The target is a peptidoglycan-binding domain-containing protein from Deinococcus: MPFGRTLKLQDNRLNGPDVLAVQNRLIALMLPARPGQGDGWYGPVTTQTVRVFQRANGLPVTGMVDRVTWERLFSAAAQPFDAPTVP

The starting binder is a nanobody, numbered sequentially along its chain: QVQLVESGGGSVQAGGSLRLSCAASGSISSLRIIGWYRQAPGKQRELVAAISSGGSTKYADFVKGRFTISRDNAKNTVYLQMNSLKPEDTAVYYCKALKFDSRNPDAAYDYWGQGTQVTVSS

Backbone model:
């Protein structure tokens, strides 16, 4: 799935297959491994998880999935990270 | 500064085993995550395995139970035990450590080793 839009927390929560793909990829990069899937809604938990991913991968820690964050997230070289308290 | 030195690479026949070591110049307990990456000629570098400071592990799907990552804090060393090696595992293997900045919650540092060659003959 190519990058289509910047994903971020907003009052009218973003939803879609792109949000779900991000959430599932973040779960796949967590230490320890966690079962389950994302819900497809870009909320505060996703925002914090993206921030942790960005820090671990040397990206600006914005909590938003821009093109650079998207491309790193789906790279085979993506750095795994310690999950925040809630994935 | 953290320095990482890989060792244990070499040539083996398919089905064989190798144990890679990654020795750190400082305490590995201060390193958040240590991982092994590999890069075959003409391919992008890819994660093989990672271990957190708390001991949690993660493996790439292609590992399929053949490799085991472990750490020895007393020796400041992380190991990759590679069993049932295949010619497709031929690559340079790199150790990488991630350290979080204690004063800046948005900063982290990467440290890479020089790499060690693994060659698996059919």
């Amino acid at each position: 799935m190519p990058f289509g839009r910047t994903l971020k927390l907003q009052d009218n929560r973003l939803n879609g297959p792109d949000v779900l793909a991000v959430q599932n990829r973040l779960i796949a990069l967590m230490l320890p491994a966690r079962p389950g899937q994302g819900d497809g809604w870009y909320g505060p938990v996703t925002t914090q998880t993206v921030r942790v991913f960005q820090r671990a991968n040397g990206l600006p820690v914005t909590g938003m999935v821009d093109r650079v964050t998207w491309e790193r997230l789906f790279s085979a070289a993506a750095q795994p990270f310690d999950a925040p308290t809630v994935p | 500064q953290v320095q990482l030195v890989e060792s244990g690479g070499g040539s083996v026949q398919a089905g064989g085993s190798l144990r890679l070591s990654c020795a750190a110049s400082g305490s590995i307990s201060s390193l958040r995550i240590i991982g092994w990456y590999r890069q075959a000629p003409g391919k992008q570098r890819e994660l093989v395995a990672a271990i957190s400071s708390g001991g949690s592990t993660k493996y790439a799907d292609f590992v399929k139970g053949r490799f085991t990552i472990s750490r020895d804090n007393a020796k400041n060393t992380v190991y990759l035990q590679m069993n049932s090696l295949k010619p497709e595992d031929t690559a340079v293997y790199y150790c990488k450590a991630l350290k979080f900045d204690s004063r800046n919650p948005d900063a982290a540092y990467d440290y890479w080793g020089q790499g060690t060659q693994v060659t698996v003959s059919s």

Every structure here is computed, and every verdict on binding is a prediction from a modelled interface, not a measurement.

We begin with L98I/F100M, both in the binder's CDR3. L98 rests against the target's A56 and Q79, and F100 lies against its R55. The mutant comes out far behind the starting design in the prediction. It cannot be placed reliably on the target, so there are no new contacts to read, and we cannot tell which mutation is responsible.

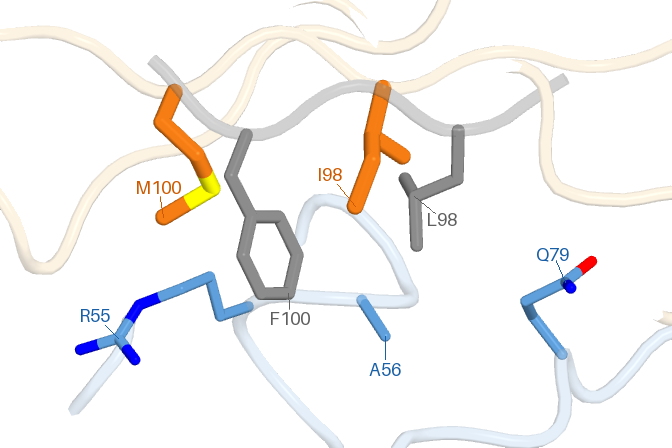
L98I/F100M near the target's R55, A56 and Q79, with old side chains in gray, new ones in orange and target residues in blue. These views use one predicted model apiece and draw its polar contacts as dashes; some don't hold up in repeat predictions, and the text doesn't count them.

Now take I33L, in CDR1, where the isoleucine touches the target's L31 and F81. This ranks far worse, again without a dependable bound structure. Leucine has the same atoms as isoleucine but branches farther from the backbone, so this greasy patch probably cares about shape as well as hydrophobicity.

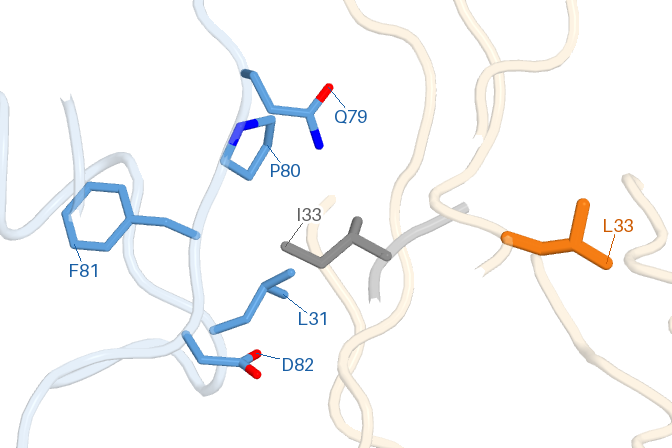
I33L, overlaid on the earlier pose, beside the target's L31, F81 and D82.

In CDR2, S52P replaces a serine that only grazes the target's L31 and D82. The prediction puts it far behind, and no trustworthy pose emerges. So little contact hardly explains the loss; proline, which restricts the backbone and lacks an amide hydrogen, may distort the loop.

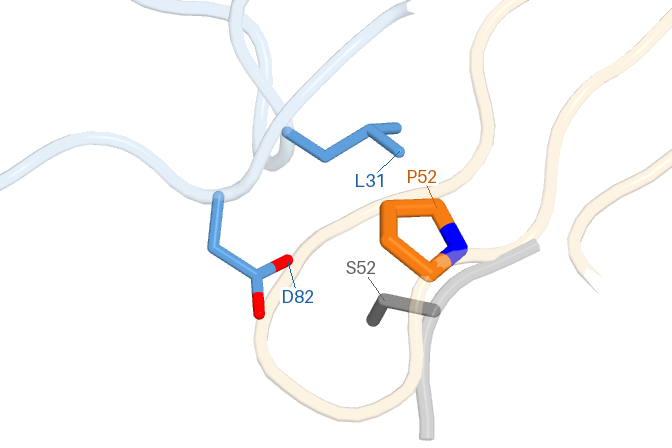
S52P, overlaid on the earlier pose, near the target's L31 and D82.

F100Y adds a hydroxyl to the ring lying against the target's R55. It ranks better and becomes the best design so far. The tyrosine keeps that contact, and the binder's S52 settles against the target's L31, although K58 slips off the target's M30 and N104 loses a backbone hydrogen bond to R55. A ring suits the long, flat side chain of arginine, and the hydroxyl may suit the polar surroundings, but the contacts give no clear reason for the gain.

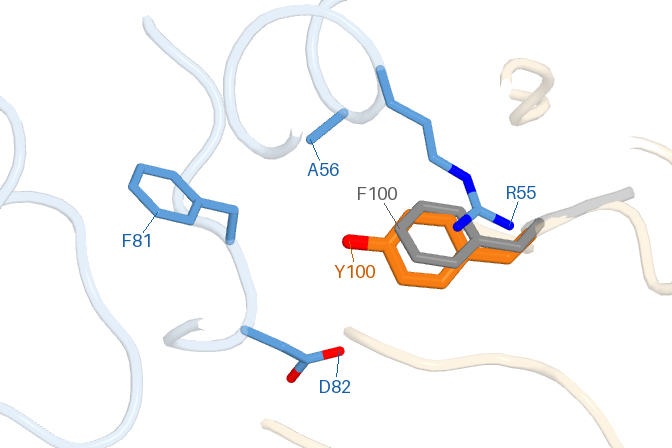
F100Y among the target's R55, A56, F81 and D82.

On top of that comes G54S/D110N, in CDR2 and CDR3, where neither original residue has a lasting contact with the target. The pair comes out ahead in the prediction, and we carry both forward. S54 still makes no stable contact, but N110 hydrogen-bonds to the backbone of the target's A56, and the binder's K58 regains M30. An amide can donate a hydrogen bond where a carboxylate cannot, which makes N110 the plausible contributor, though it is not tested alone.

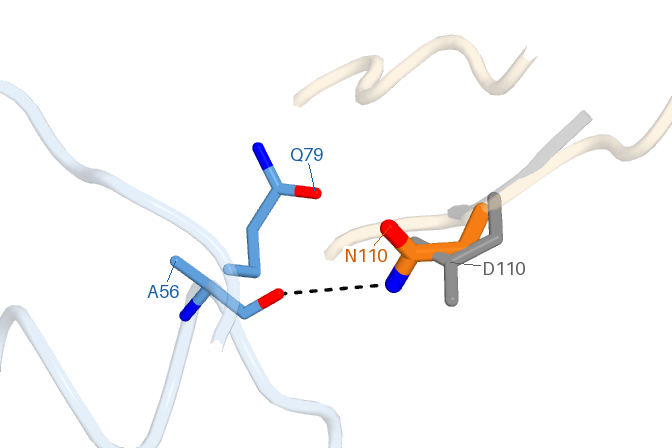
D110N near the target's A56 and Q79.

In S56L/K96Y, the CDR2 serine touches the target's P32, and the CDR3 lysine hydrogen-bonds to its Q79. The result ranks far worse than the best design so far, with no credible placement on the target. Either bulky replacement could crowd the interface, and the lysine's bond may be missed; we cannot separate these effects.

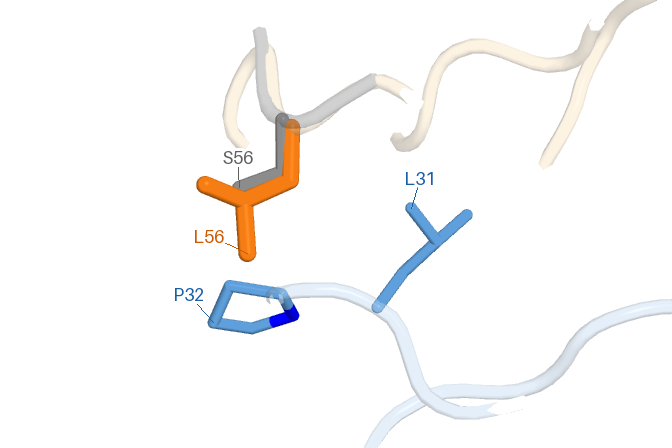
S56L, overlaid on the earlier pose, beside the target's L31 and P32.

Y100E puts an acid in place of the ring against the target's R55. In the prediction it falls far behind. The glutamate only brushes R55, and other binder contacts go too, including L98 with the target's Q79 and the bond from N110 to A56. An opposite charge apparently cannot replace a broad contact surface, and the target's nearby D82 may repel it.

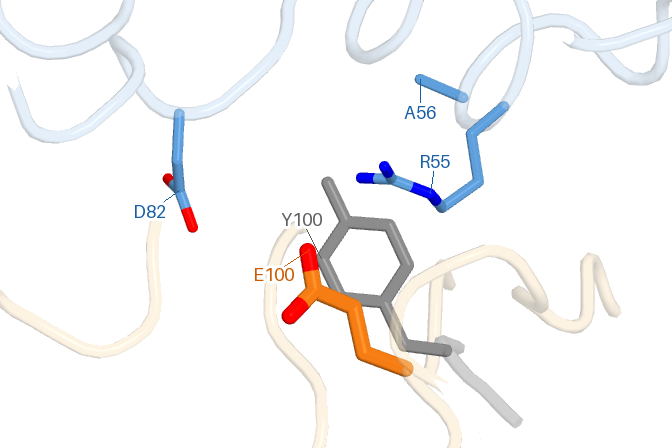
Y100E with the target's R55, A56 and D82.

Y100R places a positive charge at the same spot beside R55. This mutant also ranks far worse. The arginine finds no steady partner, and the binder's Y37 loses its hydrogen bond to the target's Q79 and its contact with A77, while K96 picks up a bond to the backbone of A56. Repulsion from R55 is a likely factor, and with both charges faring badly, the position seems to want a neutral side chain.

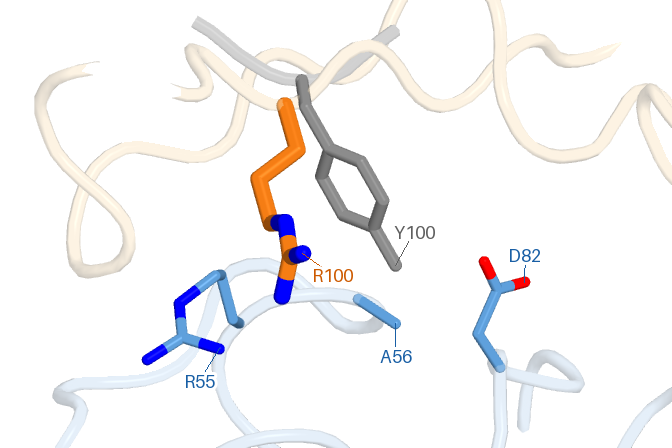
Y100R with the target's R55, A56 and D82.

Back in CDR1, I33S swaps the isoleucine touching the target's L31 and F81 for a small polar residue. It lands far behind in the prediction, and the pose becomes uncertain. Serine presumably leaves those two hydrophobic side chains poorly covered.

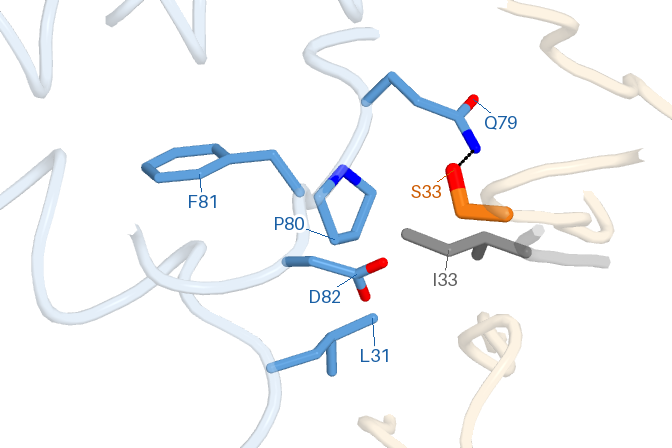
I33S near the target's L31, P80 and F81.

I33T offers the same L31 and F81 a residue that branches at the beta carbon, as isoleucine does. It ranks far worse, with no reliable complex to inspect. Branching alone is evidently not enough, and isoleucine's length and nonpolar surface probably matter too.

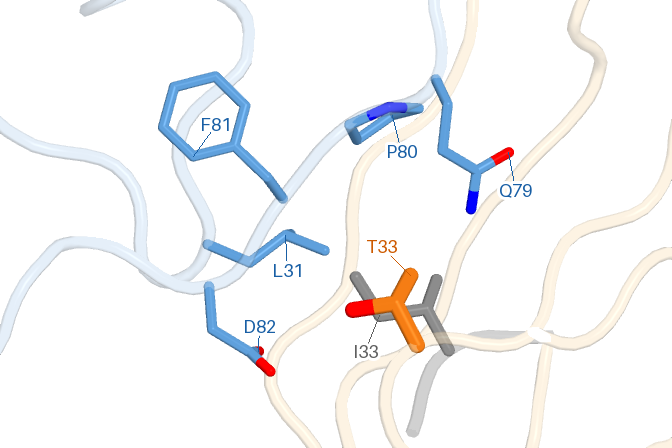
I33T near the target's L31, P80 and F81.

With Y100I, an aliphatic side chain replaces the ring against the target's R55. The prediction leaves this mutant far behind. Isoleucine hardly reaches R55, and the binder's K58 loses the target's M30. Being neutral and greasy does not suffice; bulk held close to the backbone may be badly placed to cover the arginine.

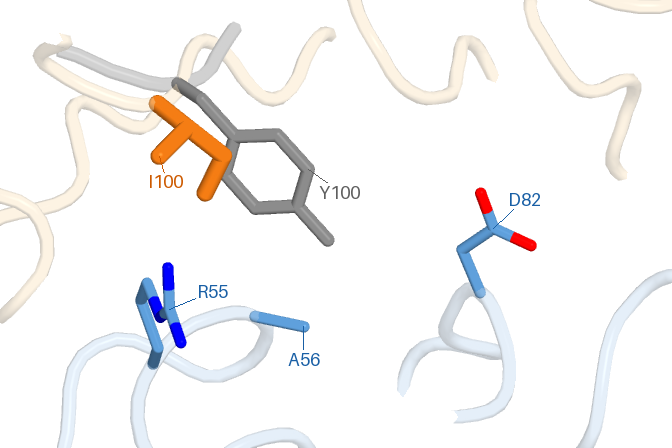
Y100I with the target's R55, A56 and D82.

We turn to K58L in CDR2. The lysine hydrogen-bonds to the backbone of the target's A28 and M30, and touches both residues along with L29, L31 and P80. The mutant ranks better, so it is now the best design so far. Leucine gives up both hydrogen bonds but stays against L29, L31 and P80. Those neighbours are all nonpolar, and covering them without burying a charge is probably worth more than the bonds. In this design's model, the binder's Y100 also hydrogen-bonds to the target's D82, and N104 has its bond to R55 back.

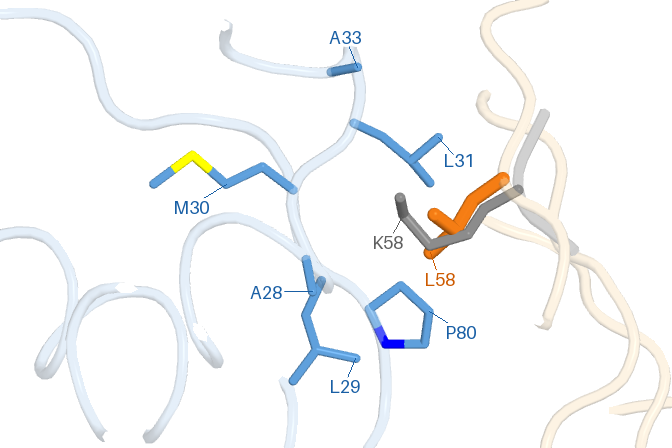
K58L among the target's A28, L29, M30, L31 and P80.

L58E then brings an acid to that leucine's place among the target's L29, L31 and P80. It comes out far behind in the prediction. Only the L31 contact survives, and over in CDR3, Y100 loses its bond to D82 while N104 and A107 lose theirs to R55. This supports the reading that the patch prefers hydrocarbon: lysine could at least donate hydrogen bonds to the backbone there, and glutamate cannot.

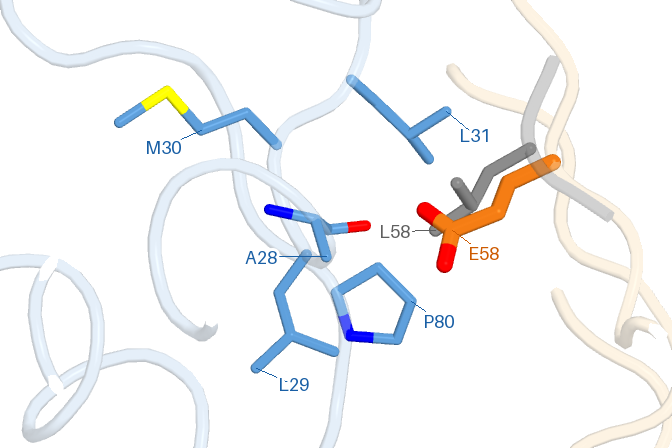
L58E among the target's L29, L31 and P80.

A108L enlarges a CDR3 alanine that sits against the target's R55. This one ranks far worse. The leucine touches both R55 and A56, and the binder's D106 gains a salt bridge with R55, but Y100 loses its hold on R55 and D82, and N104 loses its backbone bond. The extra bulk seems to upset the way the loop wraps the arginine, so new contacts here come at the expense of existing ones.

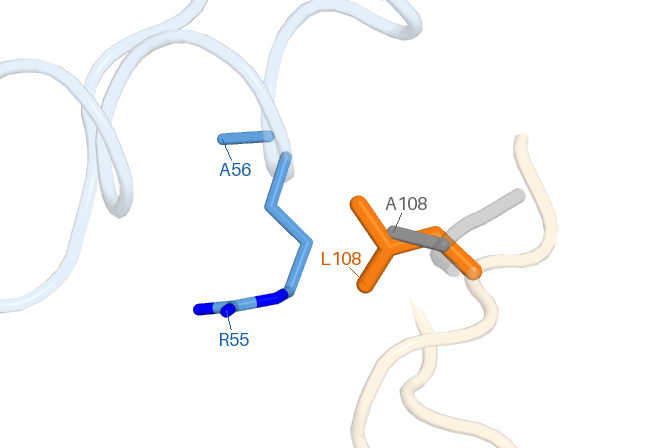
A108L beside the target's R55 and A56.

I33H/A50I changes the isoleucine against the target's L31 and F81, together with a CDR2 alanine that just skims L31 and P80. The pair comes out behind in the prediction, though less severely than the other losing mutants. H33 keeps both contacts and adds hydrogen bonds to D82 and the backbone of P80. I50 presses against L31 and P80, while the binder's S52 loses L31. Crowding or the cost of burying a polar ring could outweigh these gains, but neither mutation is isolated.

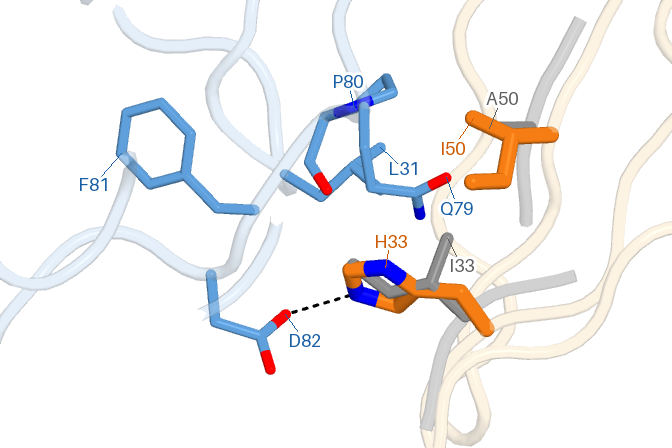
I33H/A50I near the target's L31, P80, F81 and D82.

D106Y replaces the CDR3 aspartate that touches the target's V61. The ranking is about the same, so we keep the aspartate. Tyrosine touches V61 as well, and the tolerance for two such different residues suggests that this position asks little of its side chain.

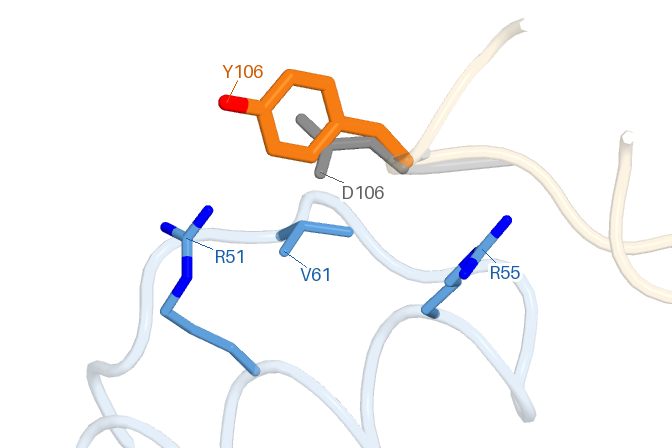
D106Y near the target's R51, R55 and V61.

In Y100L/N110Q, the tyrosine being replaced lies against the target's R55 and bonds to D82, and the asparagine bonds to the backbone of A56. The prediction has this mutant roughly level, and we adopt neither mutation. L100 keeps the R55 contact without the D82 bond, and Q110 still reaches A56, so a longer amide appears able to do the same job.

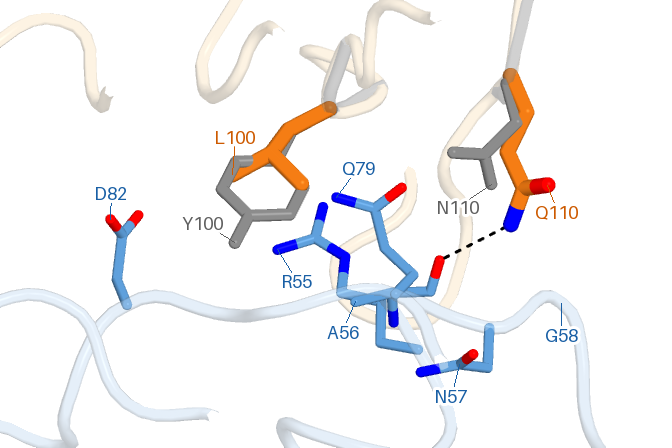
Y100L/N110Q near the target's R55, A56 and D82.

Y100L alone changes just the residue touching the target's R55 and D82. It too ranks about the same, and the tyrosine stays. Leucine covers R55, which suggests that neither the ring nor the D82 bond is essential in this background. Isoleucine, tried before K58L, hardly reached R55, so leucine's more distant branch may be what lets it fit.

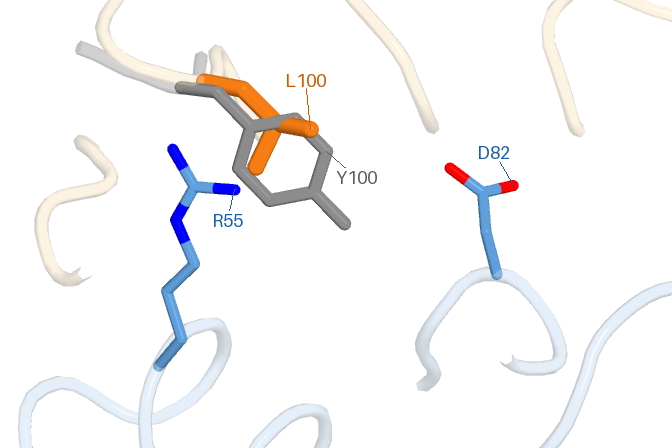
Y100L with the target's R55 and D82.

I33L/S56T alters the isoleucine on the target's L31 and F81 and the serine on its P32. The mutant comes out far behind in the prediction. Both new residues keep those contacts, and only the bond from the binder's Y100 to D82 disappears, which does little to explain the drop. I33L is the natural suspect given its earlier result alone, though S56T may contribute.

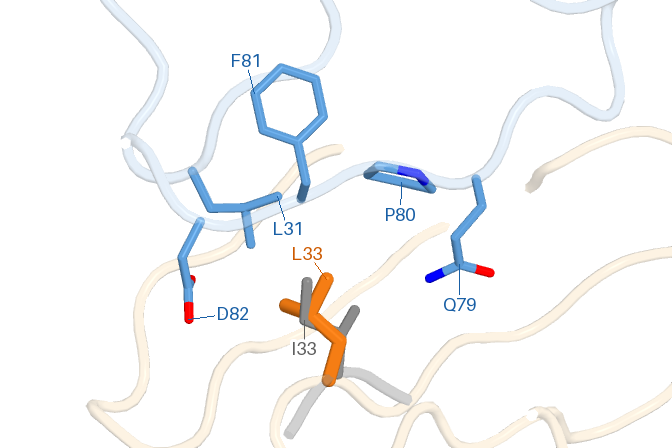
I33L beside the target's L31, P80, F81 and D82.

The best design overall carries G54S/K58L/F100Y/D110N. It ranks far better than the start in the prediction, with a confidently modelled interface: QVQLVESGGGSVQAGGSLRLSCAASGSISSLRIIGWYRQAPGKQRELVAAISSSGSTLYADFVKGRFTISRDNAKNTVYLQMNSLKPEDTAVYYCKALKYDSRNPDAAYNYWGQGTQVTVSS

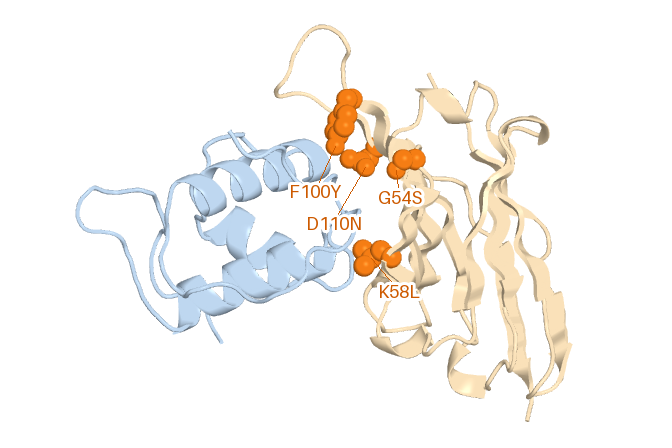
The whole final complex, with the target in pale blue, the binder in pale orange and side chains that differ from the start as orange spheres.

So what does this target want? The predictions favor well-fitted hydrophobic side chains over its L29, L31, P80 and F81: isoleucine at binder position 33, where no replacement tried holds up, and leucine at 58. Around the target's R55, they favor a neutral residue at 100 that can lie along the arginine, tyrosine or leucine, and a small one at 108, leaving CDR3 to make its backbone hydrogen bonds through D101, N104, P105 and A107. An amide at 110 suits the backbone of the target's A56, while 106 appears permissive.

The modelled interface also retains the salt bridge from the binder's R32 to the target's D82, hydrogen bonds from Y37 and K96 to Q79, and a backbone bond from L47 to A76, though none is tested alone. The predictions argue against a charge or isoleucine at 100, an acid at 58, proline at 52 and added bulk at 108. Here a side chain that fits tends to rank better than one that merely makes more contacts.